# Fitting a nanobody to ribosomal protein eL33

The surface this nanobody covers is a patch of β-strands, adjoining loops and a short helical turn on the large ribosomal subunit protein eL33, from the DPANN group. All structures and binding effects described here come from computation, not experiment.

Target sequence: MKARIVSFRRSRRRQNTKQVILKVENVDSKDKTKDLIGKEMIWKSPSGKEIKGKVSNFHGNSGAVRVILSKGVPGQAIGEEVELK

Starting nanobody: QVQLVESGGGLVQAGGSLRLSCAASGSSLRILLRGWYRQAPGKQRELVAVIDSRGYTFYADSVEGRSTISSDNAKNTVYLQLSSLKPEDTAVYYCNAKYVSRSNYFELYKYWGQGTQVTVSS

Numbering is sequential along each chain rather than by an antibody scheme, and residues are the binder's unless marked as the target's. Each trial mutates the template, the best design so far, and is compared with it.

## CDR1 and the target's helical turn

What does the all-aromatic set L32F/L33Y/V50Y do in CDR1 and CDR2? It is expected to hurt. In the template, L32 rests on target V6, L33 on target Q76 and I78, and V50 on target G75. Rings may crowd these spots, but the variant has no reliable modelled pose to confirm that.

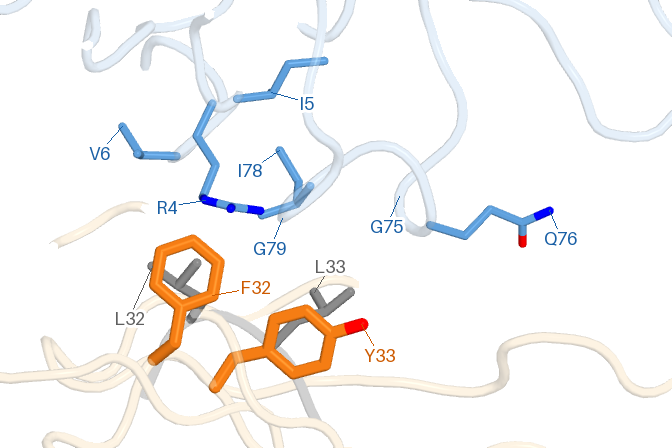
L32F and L33Y near target V6, Q76 and I78, with old side chains gray, new ones orange and target residues blue. Only one of the repeated predictions is pictured each time, with dashes for its possible hydrogen bonds; a bond that most other predictions lack is treated as absent in the text.

How about L32Y/Y105P/L108F, spanning CDR1 and CDR3? This is predicted to be severely damaging. Y105 normally makes a backbone hydrogen bond to target R4, while L108 only grazes the target. Proline has no amide hydrogen and could disrupt backbone pairing, though the complex is too uncertain to blame any one mutation.

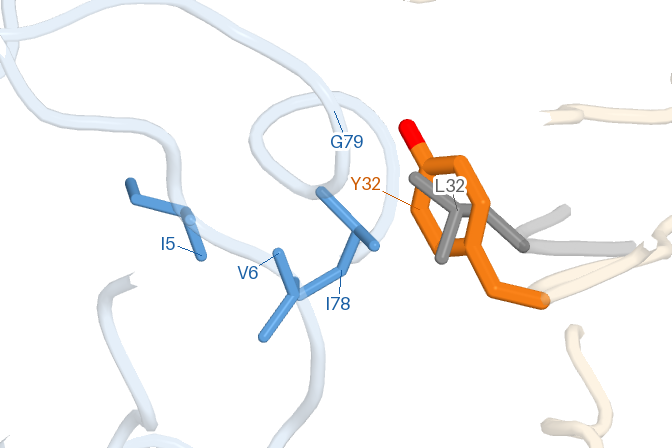
L32Y beside target V6 and I78.

What happens with L33Q alone? It is predicted to be tolerated. Glutamine keeps leucine's contact with target I78 and trades packing on target Q76 for a hydrogen bond to the backbone of target G75. The exchange appears roughly even, and the starting design remains the template.

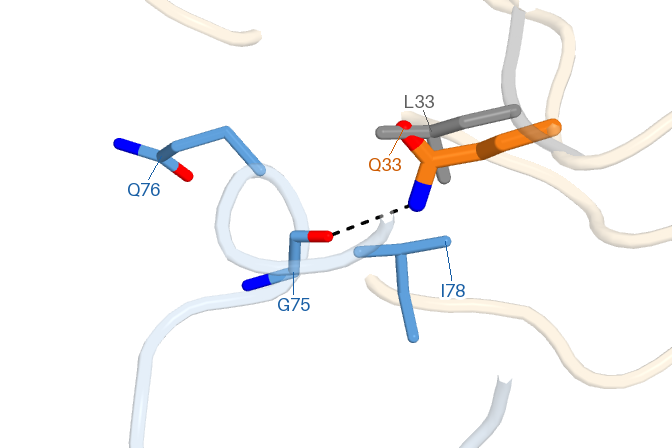
L33Q with target G75, Q76 and I78.

## CDR2 and the strand running into the target's loop

What follows from Y56N in CDR2? It is predicted to be advantageous. Tyrosine only brushes target R10 and R12, whereas asparagine nestles against target F8 and S11 and hydrogen-bonds to both backbones. R54 also gains contact with target S7. A short amide seems to suit this exposed main chain better than a ring, and Y56N enters the template.

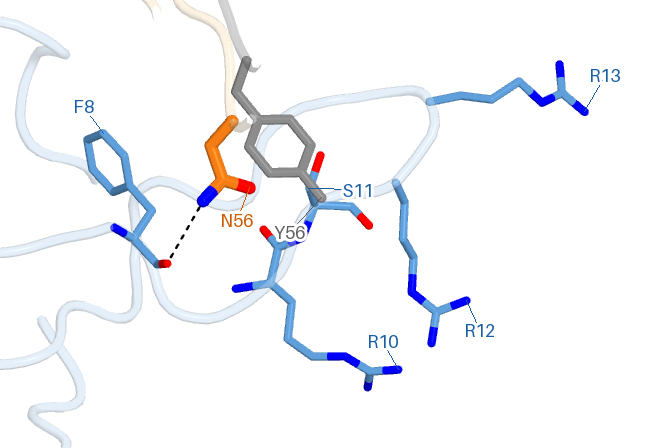
Y56N among target F8, R10, S11 and R12.

Where does D52W/Y105F/F106N lead? It is expected to hurt badly, and no dependable binding pose emerges. In the template, D52 bonds to the backbone of target F8, and F106 spreads over target K2, A3, R4, V24 and E25. Burying a bulky tryptophan or losing that phenyl ring could each be costly, but this trial cannot separate the three mutations.

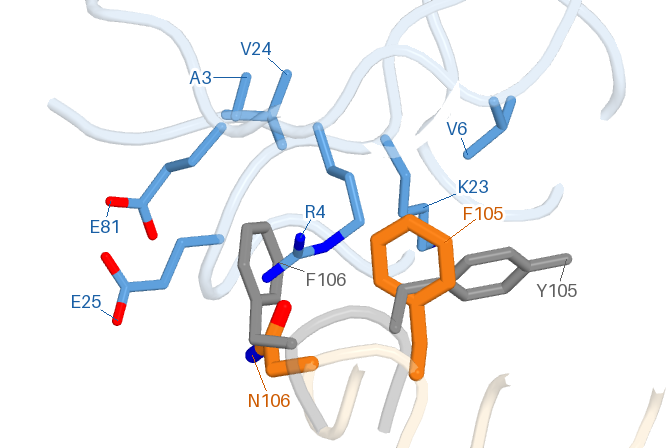
F106N and Y105F near target R4, V6, K23 and E25.

And D52H by itself? The predicted damage is large. Histidine bonds to the backbone of target V6 and touches target S7 and I78, but positions 52 and 56 both lose their bonds to target F8, and R54 leaves target S7. The new contacts apparently cannot replace that network.

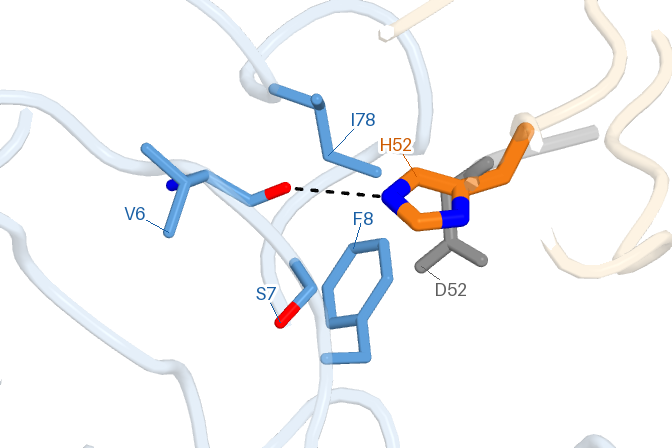
D52H with target V6, S7, F8 and I78.

What comes of L33F/D52S/L108N, one mutation in each CDR? It is predicted to be strongly damaging. It alters the packing of L33 on target I78 and L108 on target R4, along with the bond from D52 to target F8. The variant cannot be placed with confidence, so the cause stays open.

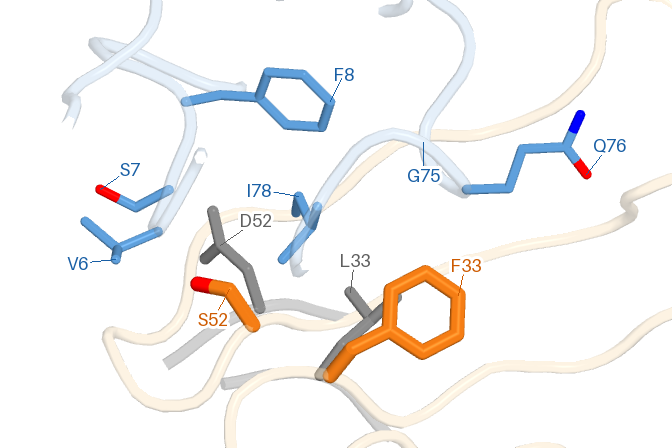
L33F and D52S near target S7, F8, Q76 and I78.

## CDR1 and CDR3 on the target's strands

How does CDR1 respond to L32P? The mutation is expected to hurt greatly. Leucine covers target V6, and with proline no convincing complex forms in the model. Proline may both remove that hydrophobic reach and distort the loop.

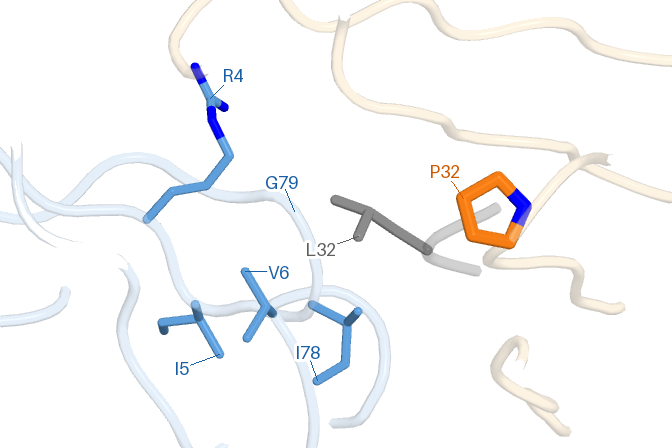
L32P beside target I5, V6 and I78.

What does Y105L do in CDR3? It is predicted to be damaging. Leucine retains the backbone bond to target R4 and the contact with target K23, but no longer reaches target V6. Framework L47 also loses target Q76. Tyrosine's ring probably bridges the two strands better.

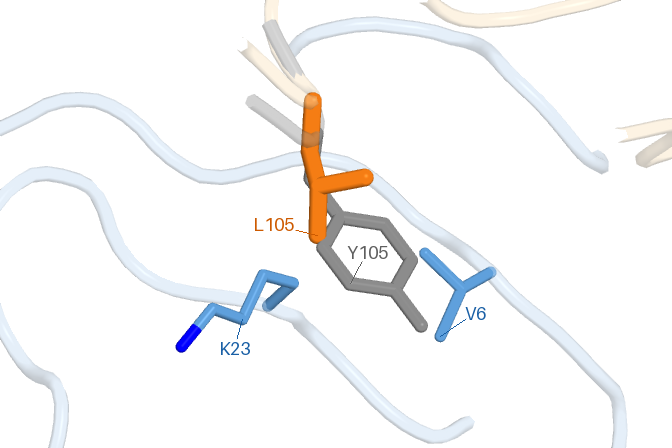
Y105L with target V6 and K23.

What about K98F, at the base of CDR3? Severe damage is predicted. Lysine donates hydrogen bonds to the backbone of target Q76 and I78, at the end of the helical turn. Phenylalanine's side chain cannot do so, a likely explanation even though the variant's pose is uncertain.

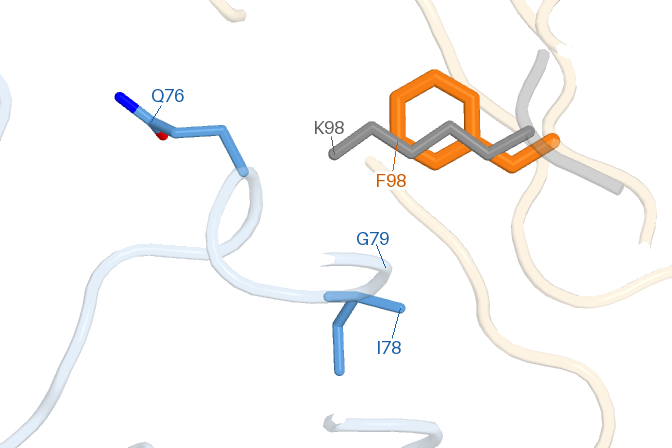
K98F near target Q76, I78 and G79.

How does F106E fare? It is expected to hurt. The backbone bond to target R4 survives, but the ring's broad packing disappears, and CDR2 loses its bonds to target F8. Glutamate may be too polar to lie on this patch, particularly beside the acidic target E25.

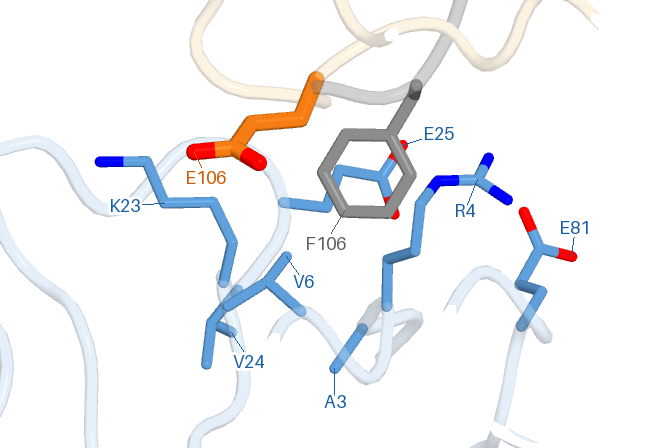
F106E among target R4, K23, V24 and E25.

What is the effect of L33Q/F106M/E107T? Together these are predicted to be advantageous, and all three join the template. Q33 again bonds to the backbone of target G75, while L47 meets target G75 and L108 meets target G79. M106 keeps the backbone bond to target R4 and leans on target E25, and T107 skims target R4 where glutamate had no lasting contact. L33Q alone made little difference on an earlier template, so no single mutation can take the credit.

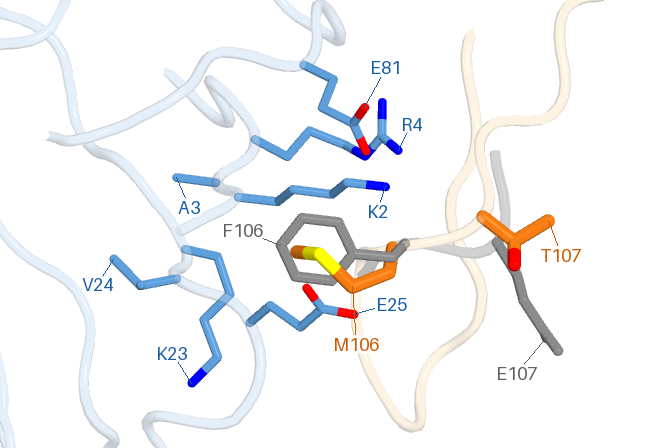
F106M and E107T near target K2, R4, K23 and E25.

## Polar contacts and the rim of the interface

What does one extra methylene, D52E, change? It is expected to help. Aspartate in this template only just reaches target S7 and F8. Glutamate lies against target S7 and hydrogen-bonds both to it and to the backbone of target F8, although N56 loses a contact with target Q15. The same charge with more reach seems to close the gap, and E52 is carried forward.

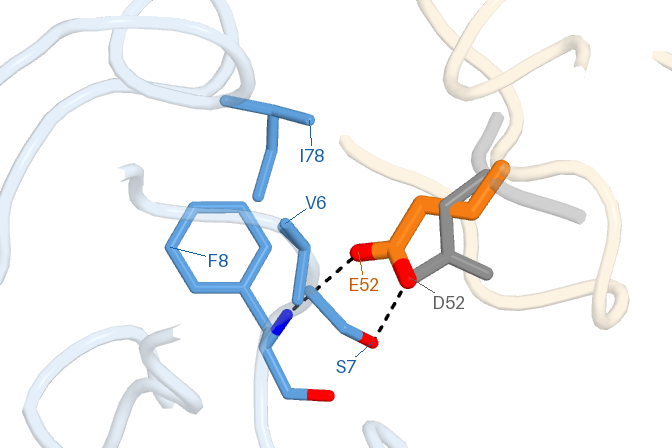
D52E with target S7 and F8.

How does the template take L32Y/Y59W/Y105S? The set is predicted to be highly damaging. Beforehand, L32 touches target V6 and I78, the Y59 backbone bonds to target Q15, and Y105 covers target V6 and K23. Disturbing both partners of target V6 is a plausible cause, but there is no trustworthy pose to check.

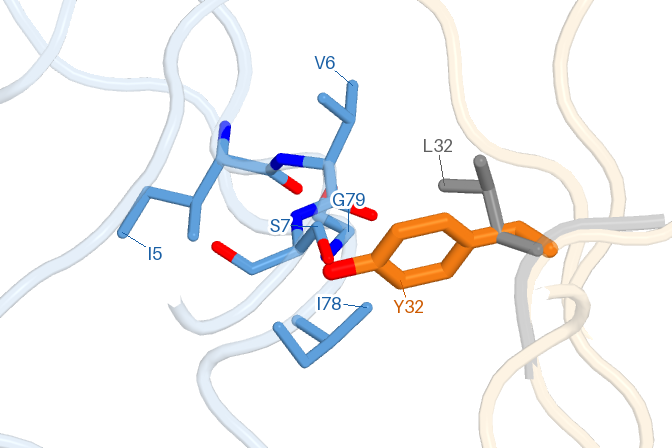
L32Y near target V6 and I78, with the variant laid onto the earlier design's pose.

What does the charge reversal K98D do? It is expected to hurt severely. Aspartate holds no steady contact, so the bonds to target Q76 and I78 vanish, and Q33, L47 and V50 all let go of target G75. F58 gains contacts with target F8 and Q15, evidently too little to compensate. As with K98F, the target's backbone carbonyls appear to need a donor here.

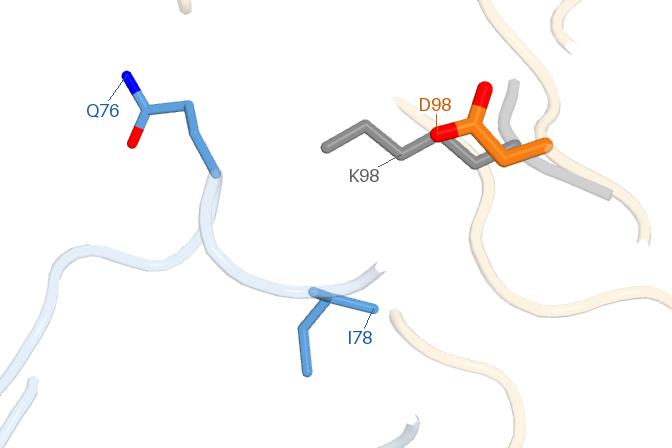
K98D beside target Q76 and I78.

What about Y59R in CDR2? It is predicted to be tolerated, leaving the template unchanged. The bond to target Q15 comes from the binder's backbone, which probably explains why the side chain can be swapped. M106 loses its contact with target K23 at no evident cost.

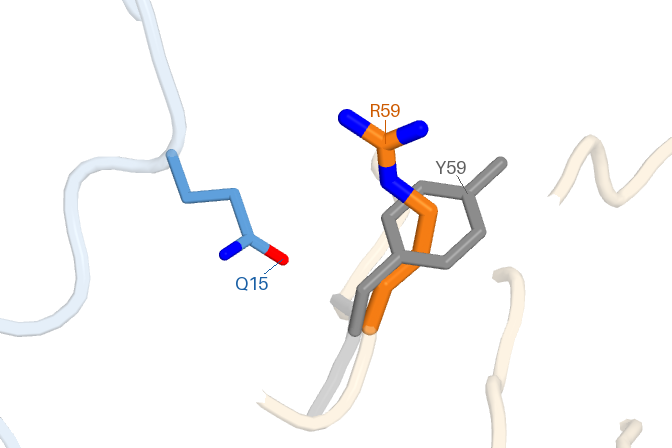
Y59R with target Q15.

How does its neighbour respond to F58Y? The expected effect is neutral. Tyrosine sits on target T17, P74 and G75 as phenylalanine does, and adds target Q15. The shared ring seems to do the work, and the template keeps F58.

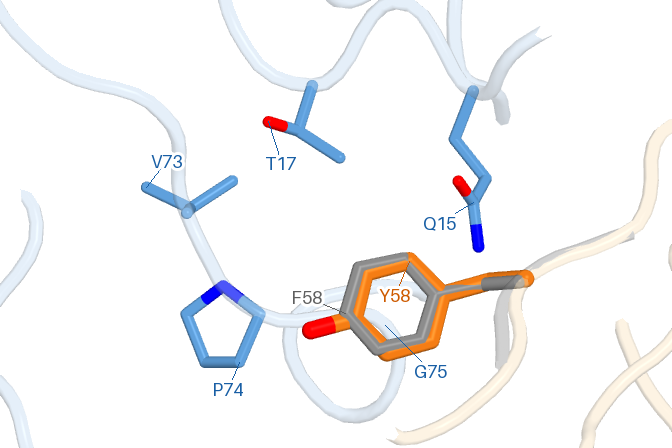
F58Y among target Q15, T17, P74 and G75.

What results from L32Y/E52F/N56Y? Heavy damage is predicted, with no well-defined complex. The set replaces both side chains that bond to the backbone of target F8 and enlarges the residue facing target V6 and I78. Earlier trials make the CDR2 mutations reasonable suspects, but their shares are unknown.

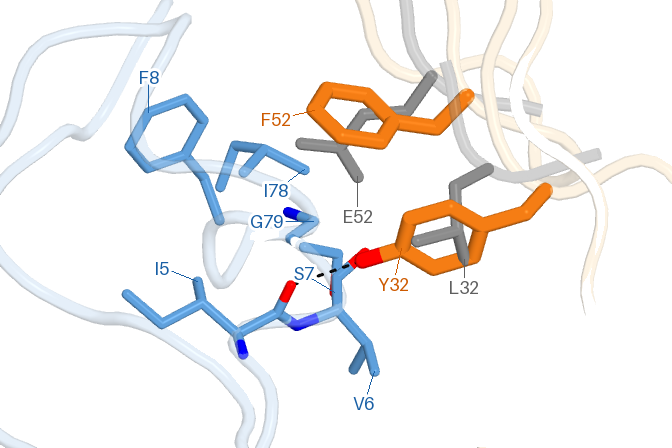
L32Y and E52F near target V6, S7, F8 and I78.

And Y105D in CDR3? It is expected to hurt. Tyrosine's packing on target V6 and K23 and its backbone bond to target R4 all go, with nothing stable in their place. An acid might look suited to nearby lysine and arginine, yet this site seems to reward a broad packing surface more than opposite charge.

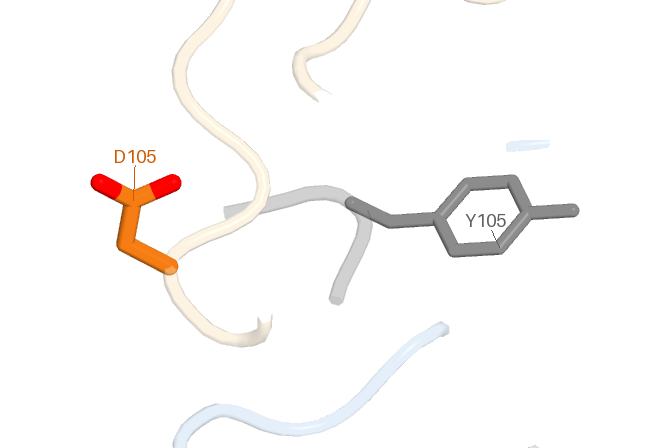
Y105D, with the old binder laid onto the new pose.

## The interface as a whole

The best design carries L33Q/D52E/Y56N/F106M/E107T. It is predicted to be far better than the starting nanobody, with a confidently modelled interface.

Its sequence: QVQLVESGGGLVQAGGSLRLSCAASGSSLRILQRGWYRQAPGKQRELVAVIESRGNTFYADSVEGRSTISSDNAKNTVYLQLSSLKPEDTAVYYCNAKYVSRSNYMTLYKYWGQGTQVTVSS

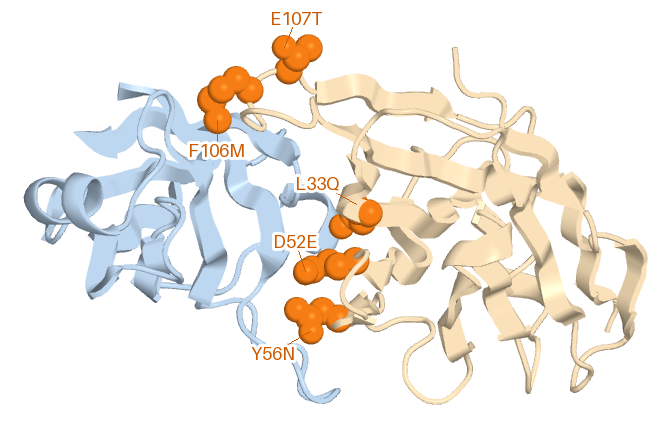
The final complex, with the target pale blue, the binder pale orange and the side chains that differ from the start as orange spheres.

The predictions favor a binder that hydrogen-bonds to this target's exposed backbone. That means lysine at 98 for target Q76 and I78, glutamate at 52 for target S7 and F8, and a compact amide at 56 for target F8. Glutamine at 33 can add a bond to target G75, though its separate benefit is unproven.

Around these bonds, they favor leucine at 32 on target V6 and I78, and accept phenylalanine or tyrosine at 58 over target P74 and G75. In CDR3, tyrosine at 105 and a nonpolar residue at 106 cover the strands while their backbones pair with target R4. They argue against removing the donor at 98, proline at 32, histidine at 52, leucine at 105 and acids at 105 or 106. Aromatic residues at 32, 33 and 50 also call for caution, although they appear only alongside other mutations.